# Designing a nanobody against a YlxP-like protein

The target is a YlxP-like protein from Acidobacteriaceae.

Target sequence: MPIATLTLELAIEHAQSLKDRRQVVRSLKDKLRHGFNISVAELDEAVVWNRATLGIAAISGSPAYLAGQLREVEEAARRLAAGLGAEIVDSFLESDVVLDALDAEPDAQTE

Starting nanobody, numbered sequentially along the chain: EVQLVESGGGVVQPGGSLRLSCVASRIALRFRSMAWYRQTPGNQRDWLATIGVFGGTKYADSVKGRFTVSRDNAKNTVYLQMNSLRPEDTALYYCRDRRDGYWGQGTLVTVSS

Here is the predicted structure of the unmutated complex.
């Protein structure tokens, strides 16, 4: 089952509160979900007012289609973030990801 | 405050292996893409490998097939397994947090020839 993910690092340097940050993050997530058949979630250990990490996932029977779609999502995210006063400062696309079992960790393997 | 500490460097003969560790304190690595770099005297740091939040990996052509990056989020640690080492792999090796750009102090690898 082909799955691809995109991790985006968002800088919101003009935000002056956690409320400002929340508005930007929610708006970006909503706009991306409207424009693409994807799942979007915030991936943060601790919430700070000027940064956010977004995780994006998509599934398809075609790995080539997934890579192309997520590149388009990244391009859209950069435009949408700029319109919200934010910037995508880093991105990482992981194609053809195989999900581990819920109770198995990759580094739990005896090597 | 925030620290990334590399370890596992040392002196090894050509063809040998080493496993580097990068342990983080005061940040959790779980939702961070992490990368390994190396630096020789007088040169910029060269990117070697990246491991994403979901375990996906990418490698520089110079180390593909010889180096393997992995992570153990429970131990807050990223690893670099280095096999088939060559004299040109001699360098100071750094890990880097791609979210906030933290760097470690580095661990020295010397491949004698």
């Amino acid at each position: 089952m082909p799955i691809a993910t995109l991790t985006l690092e968002l800088a919101i340097e003009h935000a002056q509160s956690l409320k400002d940050r929340r508005q930007v993050v929610r708006s970006l997530k909503d706009k991306l979900r409207h424009g693409f058949n994807i799942s979007v979630a915030e991936l943060d250990e601790a919430v700070v007012w000027n940064r956010a990490t977004l995780g994006i996932a998509a599934i398809s029977g075609s790995p080539a289609y997934l890579a192309g779609q997520l590149r388009e999502v990244e391009e859209a995210a950069r435009r949408l973030a700029a319109g919200l006063g934010a910037e995508i400062v880093d991105s990482f696309l992981e194609s053809d990801v195989v999900l581990d079992a819920l109770d198995a960790e990759p580094d739990a393997q005896t090597e | 405050e925030v620290q990334l500490v590399e370890s596992g460097g040392g002196v090894v003969q050509p063809g040998g292996s080493l496993r580097l560790s990068c342990v983080a304190s005061r940040i959790a690595l779980r939702f961070r893409s992490m990368a390994w770099y190396r630096q020789t005297p007088g040169n910029q740091r060269d990117w070697l490998a990246t491991i994403g939040v979901f375990g996906g990996t990418k490698y520089a052509d110079s180390v593909k097939g010889r180096f393997t990056v992995s992570r153990d989020n429970a131990k807050n640690t990223v690893y670099l397994q280095m096999n088939s080492l060559r004299p040109e792999d001699t360098a100071l090796y750094y890990c880097r947090d791609r979210r906030d750009g933290y760097w470690g102090q580095g661990t020295l690898v010397t491949v004698s020839s």

Every structure and outcome here comes from prediction, and none has been measured.

## Variant 1

Problem: The starting design is the first template. What does G52M do in its CDR2?

Solution: The variant ranks far lower. The binder's Gly52 only grazes target Phe92 and Glu94, and with methionine there is no reliable binding pose. The site probably lacks room for a long side chain.

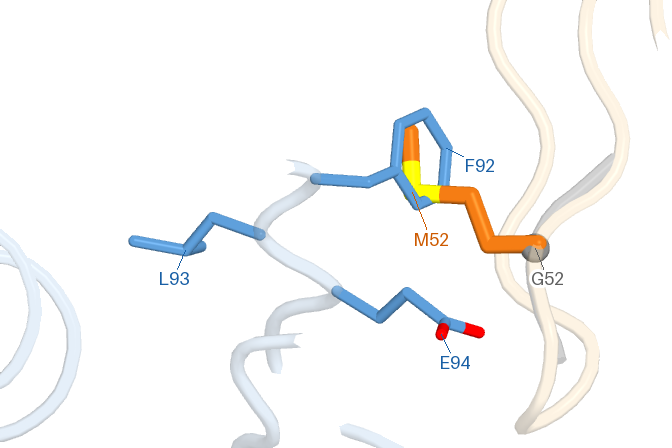
G52M laid onto the template's pose near Phe92, Leu93 and Glu94, with the old side chain gray, the new one orange and target residues blue. Each close-up shows one of several predicted models, with close polar atoms joined by dashes; the text goes by what most predictions agree on, which may be fewer bonds.

## Variant 2

Problem: How does S33I, in CDR1, compare with the template?

Solution: It ranks higher and becomes the template. The binder's Ser33 hardly reaches target Phe92, whereas isoleucine rests against both Phe92 and Thr7. Covering this strand surface with a nonpolar side chain seems to outweigh the loss of a hydrogen bond from binder Arg99 to target Thr53.

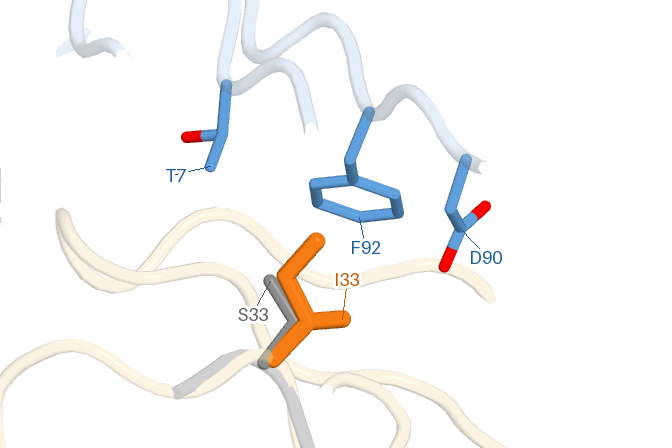
S33I beside target Thr7, Asp90 and Phe92.

## Variant 3

Problem: What happens when F31L, I33V, G52S and G55M come together?

Solution: The predicted effect is strongly negative. No dependable pose remains, where the template sets Phe31 against target Leu43 and Asp44, Ile33 against Thr7 and Phe92, and the Gly55 backbone against Glu94. Filling position 52 is again a suspect, but no single change can be blamed.

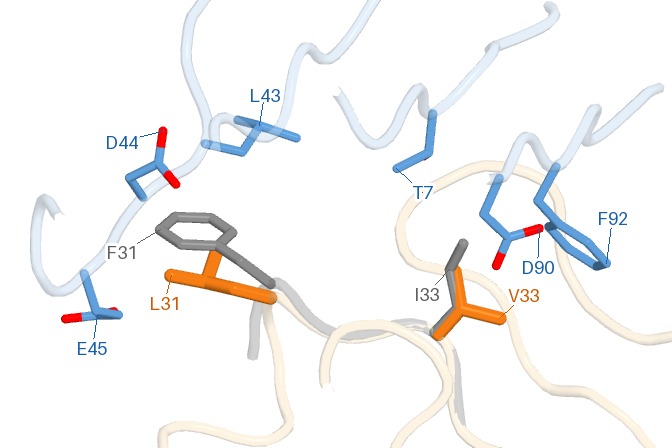
F31L and I33V laid onto the template's pose near target Thr7, Leu43, Asp44 and Phe92.

## Variant 4

Problem: What is the effect of V53P in CDR2?

Solution: The ranking is about the same, so the template stays. Proline keeps valine's contact with target Thr7 but, having no amide hydrogen, gives up the backbone hydrogen bond to Glu94. Binder Phe31 also leaves target Asp44. Both contacts appear dispensable here.

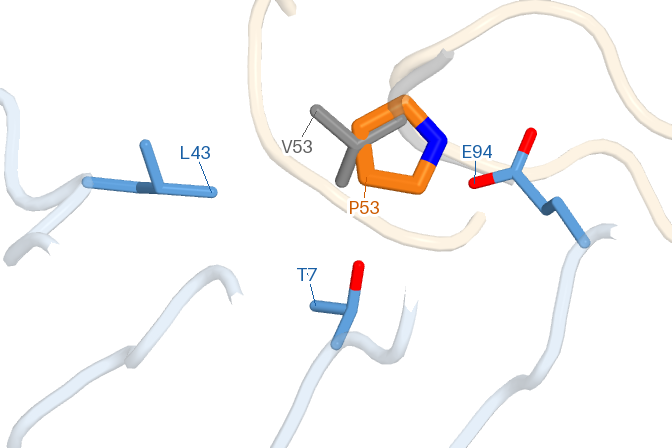
V53P with target Thr7, Leu43 and Glu94.

## Variant 5

Problem: How does the combination of A28R, F31Y, G56F and R99K fare?

Solution: It ranks lower. Arg28 loses alanine's contact with target Glu45, while Tyr31 stays against Leu43 and Asp44. Phe56 adds packing with target Glu94 and Ser95, and Lys99 keeps arginine's contacts and adds a hydrogen bond to Thr53.

The pose moves, binder Arg32 gains a salt bridge to target Asp44, and binder Phe54 leaves Leu43. The added contacts bring no net benefit, and the cause cannot be isolated.

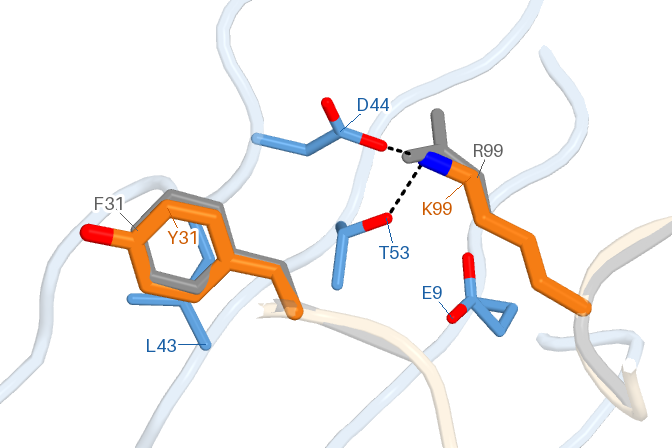
R99K and F31Y near target Glu9, Leu43, Asp44 and Thr53, with the old binder laid onto the new pose.

## Variant 6

Problem: What does F31R do in CDR1?

Solution: Its predicted effect is negative. Arginine still touches target Leu43 and forms a salt bridge with Glu45, but drops the Asp44 contact. Binder Ala28 leaves Glu45, while binder Arg98 gains a hydrogen bond to the target's Ser91 backbone. An exposed charge pair may be a poor trade for an aromatic ring against Leu43.

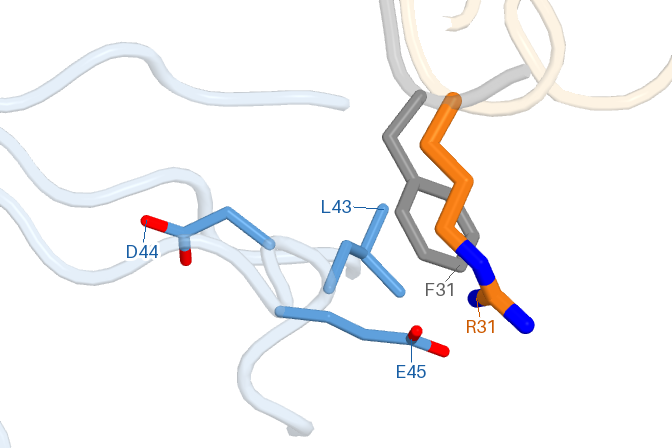
F31R beside target Leu43, Asp44 and Glu45.

## Variant 7

Problem: In CDR3, how does R98N compare?

Solution: The variant ranks lower. Arginine's salt bridge with target Asp90 becomes a neutral hydrogen bond, and binder Ala28 and Phe31 lose touch with target Glu45 and Asp44, respectively. This acidic strand position likely prefers a long, positively charged partner.

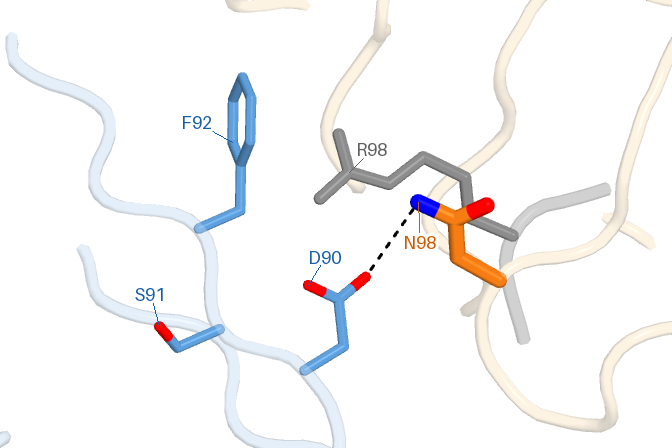
R98N with target Asp90, Ser91 and Phe92.

## Variant 8

Problem: What follows from V53T?

Solution: The predicted effect is negative. Threonine keeps valine's contacts and adds hydrogen bonds to target Thr7 and Glu94. Binder Arg99 regains its bond to target Thr53, while binder Phe31 leaves Asp44. The contacts do not readily explain the drop, though shedding water from the hydroxyl may cost more than its bonds return.

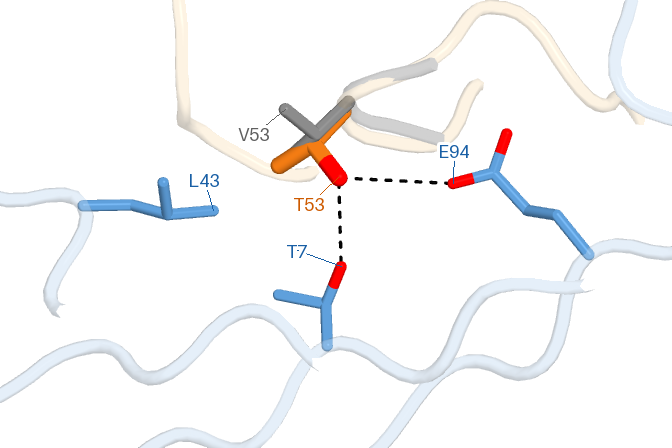
V53T among target Thr7, Leu43 and Glu94.

## Variant 9

Problem: What does F31L do on its own?

Solution: It ranks below the template. Leucine touches target Leu43 but not Asp44, and binder Ala28 loses Glu45. Together with the arginine result, this suggests that the target loop favors a broad aromatic face, which hydrophobicity alone does not replace.

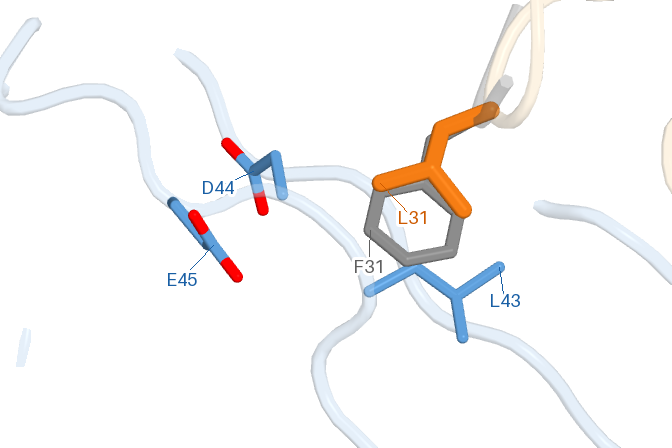
F31L beside target Leu43, Asp44 and Glu45.

## Variant 10

Problem: How does R30H, in CDR1, affect the design?

Solution: The predicted effect is roughly neutral, and the template is kept. Arg30 only brushes target Glu45, and histidine finds no lasting partner. In a shifted pose, binder Lys58 gains a salt bridge with target Asp103 and binder Arg99 settles against Asp44, while the Ala28 contact with Glu45 and the Phe31 contact with Asp44 disappear. Position 30 seems peripheral.

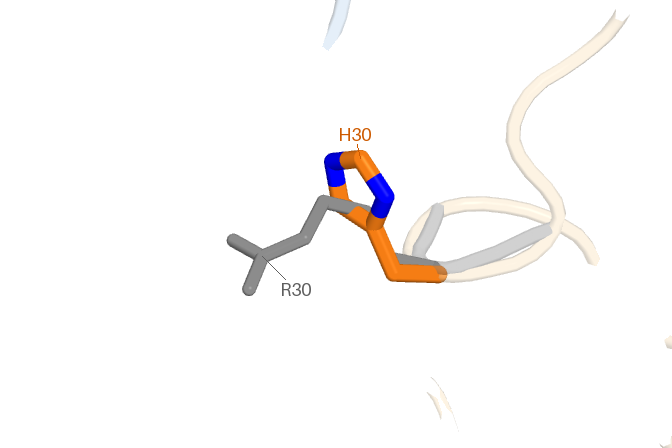
R30H with the old binder laid onto the new pose and no target residue near enough to draw.

## Variant 11

Problem: What comes of combining F31Y, I33T, V53L and R99S?

Solution: This variant ranks lower. Tyr31 loses target Leu43, and both Thr33 and Leu53 lose target Thr7. Ser99 hydrogen-bonds to target Glu9 but gives up arginine's salt bridge with Asp44.

As the pose shifts, binder Tyr102 meets target Val47, but binder Ala28 leaves Glu45 and Phe54 leaves Leu43. Thinner packing and the missing charge could both contribute.

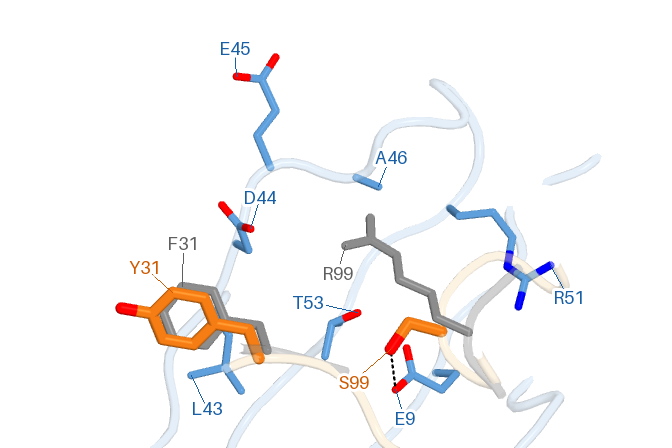
R99S and F31Y near target Glu9, Leu43, Asp44 and Arg51.

## Variant 12

Problem: What is the effect of F54L in CDR2?

Solution: It is predicted to be strongly negative. Phenylalanine lies against target Thr5, Leu43 and Glu94. Leucine keeps Thr5 and the backbone bond to Glu94 and reaches Val97, but loses the packing with Leu43 and Glu94. Binder Ala28 also leaves Glu45. A large, flat ring probably fills this site better than a branched chain.

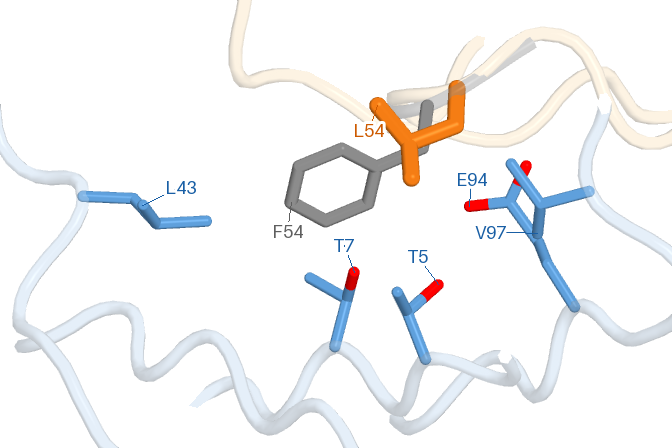
F54L among target Thr5, Leu43, Glu94 and Val97.

## Variant 13

Problem: How do A28G, V53T, F54M and R98Y perform together?

Solution: They rank far lower, and the prediction settles on no trustworthy pose. The changes remove the methyl group facing target Glu45, the ring beside Thr5 and the charge paired with Asp90, and include V53T, already unfavorable alone. Their separate shares are unknown.

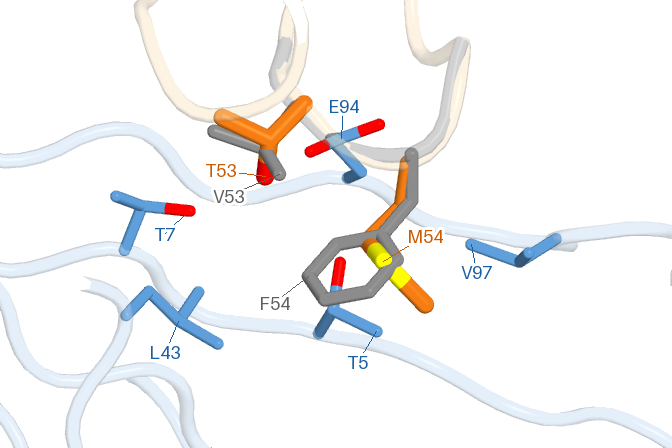
F54M and V53T laid onto the template's pose near target Thr5, Thr7, Leu43 and Glu94.

## Variant 14

Problem: What happens with T50L, G52F, K58V and R99Y?

Solution: The predicted effect is strongly negative, with no convincing pose. In the template, Thr50, Gly52 and Lys58 all border target Phe92, and Arg99 pairs with Asp44. Crowding at position 52 would fit Variant 1, although the lost charges may also matter.

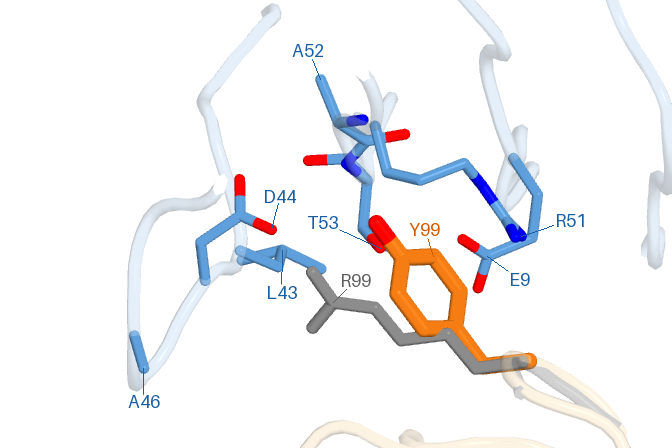
R99Y laid onto the template's pose near target Glu9, Asp44, Arg51 and Thr53.

## Variant 15

Problem: How does the set F31W, T50F, V53P and G55H compare?

Solution: It ranks higher and becomes the template. Trp31 touches target Leu43 and hydrogen-bonds to its backbone, though it leaves Asp44. Phe50 replaces threonine against target Phe92, and Pro53 only skims Thr7 and Glu94. His55 keeps the backbone bond to Glu94, rests against Val98 and hydrogen-bonds to target Asp100.

Binder Phe54 gains a backbone-to-backbone bond with target Val98, and binder Arg98 bonds to the Ser91 backbone. Meanwhile, binder Ala28 loses Glu45, Ile33 loses Thr7, and Arg99 loses its backbone bond to Arg51. Added aromatic surface and a longer reach along the target's loop may explain the gain, but the credit belongs to the set.

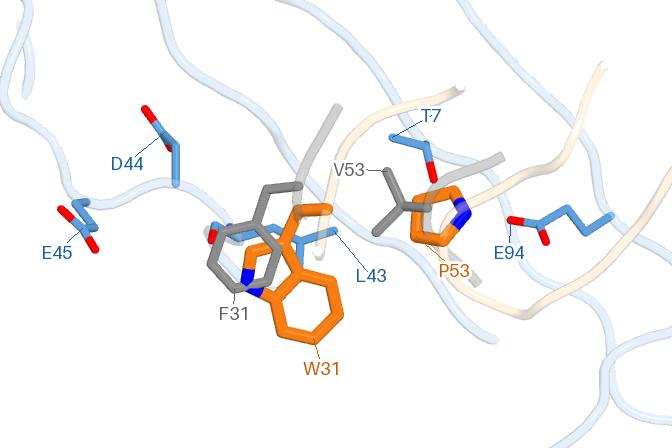
F31W and V53P near target Thr7, Leu43, Asp44 and Glu94.

## Variant 16

Problem: What do I33S, F50T, P53V and H55G do to this template?

Solution: The variant ranks far lower. Ser33 scarcely meets target Phe92, Thr50 offers it a smaller surface, and Gly55 loses Val98 and target Asp100. The pose shifts, and binder Phe54 loses its bond to Val98.

Val53 touches target Leu43 and bonds to Glu94, binder Lys58 and Arg99 gain hydrogen bonds to target Leu93 and Thr53, and Arg99 no longer crowds the like-charged Arg51, but these do not compensate. Only F31W separates this variant from the start, so tryptophan alone does not appear to account for the gains.

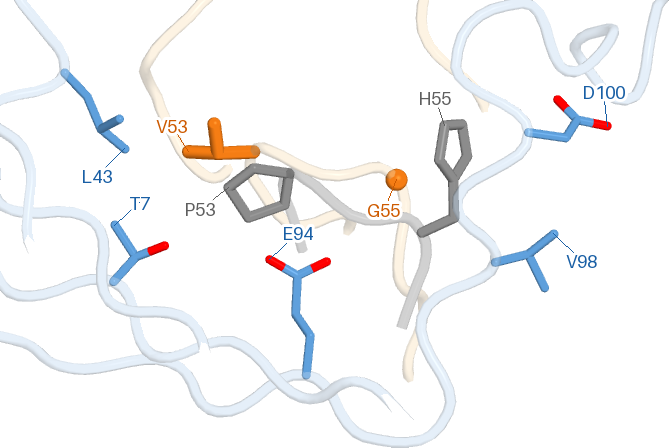
H55G and P53V near target Thr7, Glu94, Val98 and Asp100.

## Variant 17

Problem: What does F54H do in CDR2?

Solution: Its predicted effect is negative. Histidine preserves phenylalanine's packing with target Thr5, Glu94 and Val97 and its backbone bonds, and adds hydrogen bonds to Thr5 and Glu94. With no contact lost, the likely explanation is that a smaller, polar ring suits this site less well. Read with F54L, this points to a need for both size and nonpolar character.

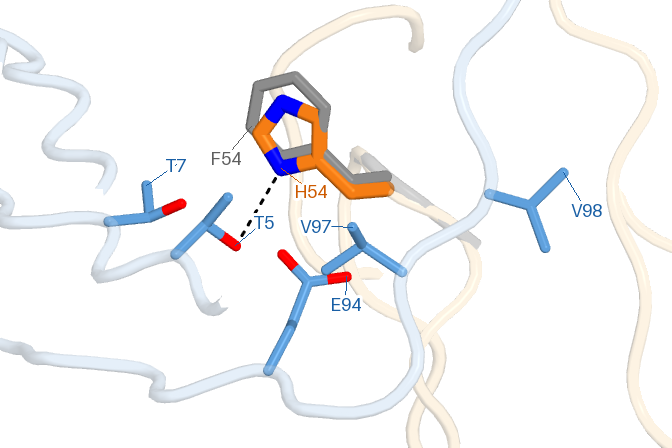
F54H among target Thr5, Glu94, Val97 and Val98.

## The final design

The best design is Variant 15, carrying F31W, S33I, T50F, V53P and G55H. It ranks far higher than the start, and its predicted interface is moderately confident.

Final sequence: EVQLVESGGGVVQPGGSLRLSCVASRIALRWRIMAWYRQTPGNQRDWLAFIGPFHGTKYADSVKGRFTVSRDNAKNTVYLQMNSLRPEDTALYYCRDRRDGYWGQGTLVTVSS

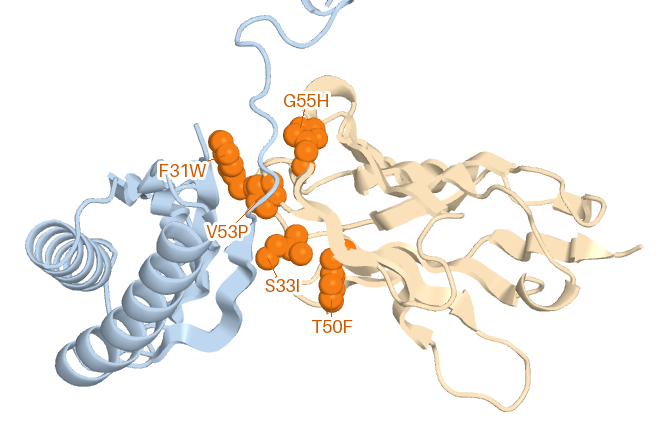
The whole final complex, with the target pale blue, the binder pale orange and side chains that differ from the start as orange spheres.

## What this target wants from a binder

The predictions favor nonpolar cover for target Phe92, supplied by binder Ile33 and Phe50 with Lys58 alongside. They also favor large aromatic rings at binder position 31, against target Leu43, and position 54, against Thr5, Glu94 and Val97. The backbone of binder residues 54 to 56 hydrogen-bonds to target Glu94, and His55 extends the interface to Val98 and Asp100. Trp31, Phe50 and His55 are supported only in combination.

In CDR3, the favored design uses complementary charges: binder Arg98 with target Asp90, binder Arg99 with target Glu9 and Asp44, and binder Asp100 with target Arg51. Of these, only Arg98 is tested alone, and Arg99 remains close to the like-charged Arg51.

The predictions argue for keeping binder Gly52, since every variant replacing it loses a reliable pose, and for valine or proline at position 53. They disfavor leucine or arginine at 31, leucine or histidine at 54, and asparagine at 98. Avoid trading nonpolar surface for extra hydrogen bonds at 53 or 54, where the predicted effect is negative in both cases.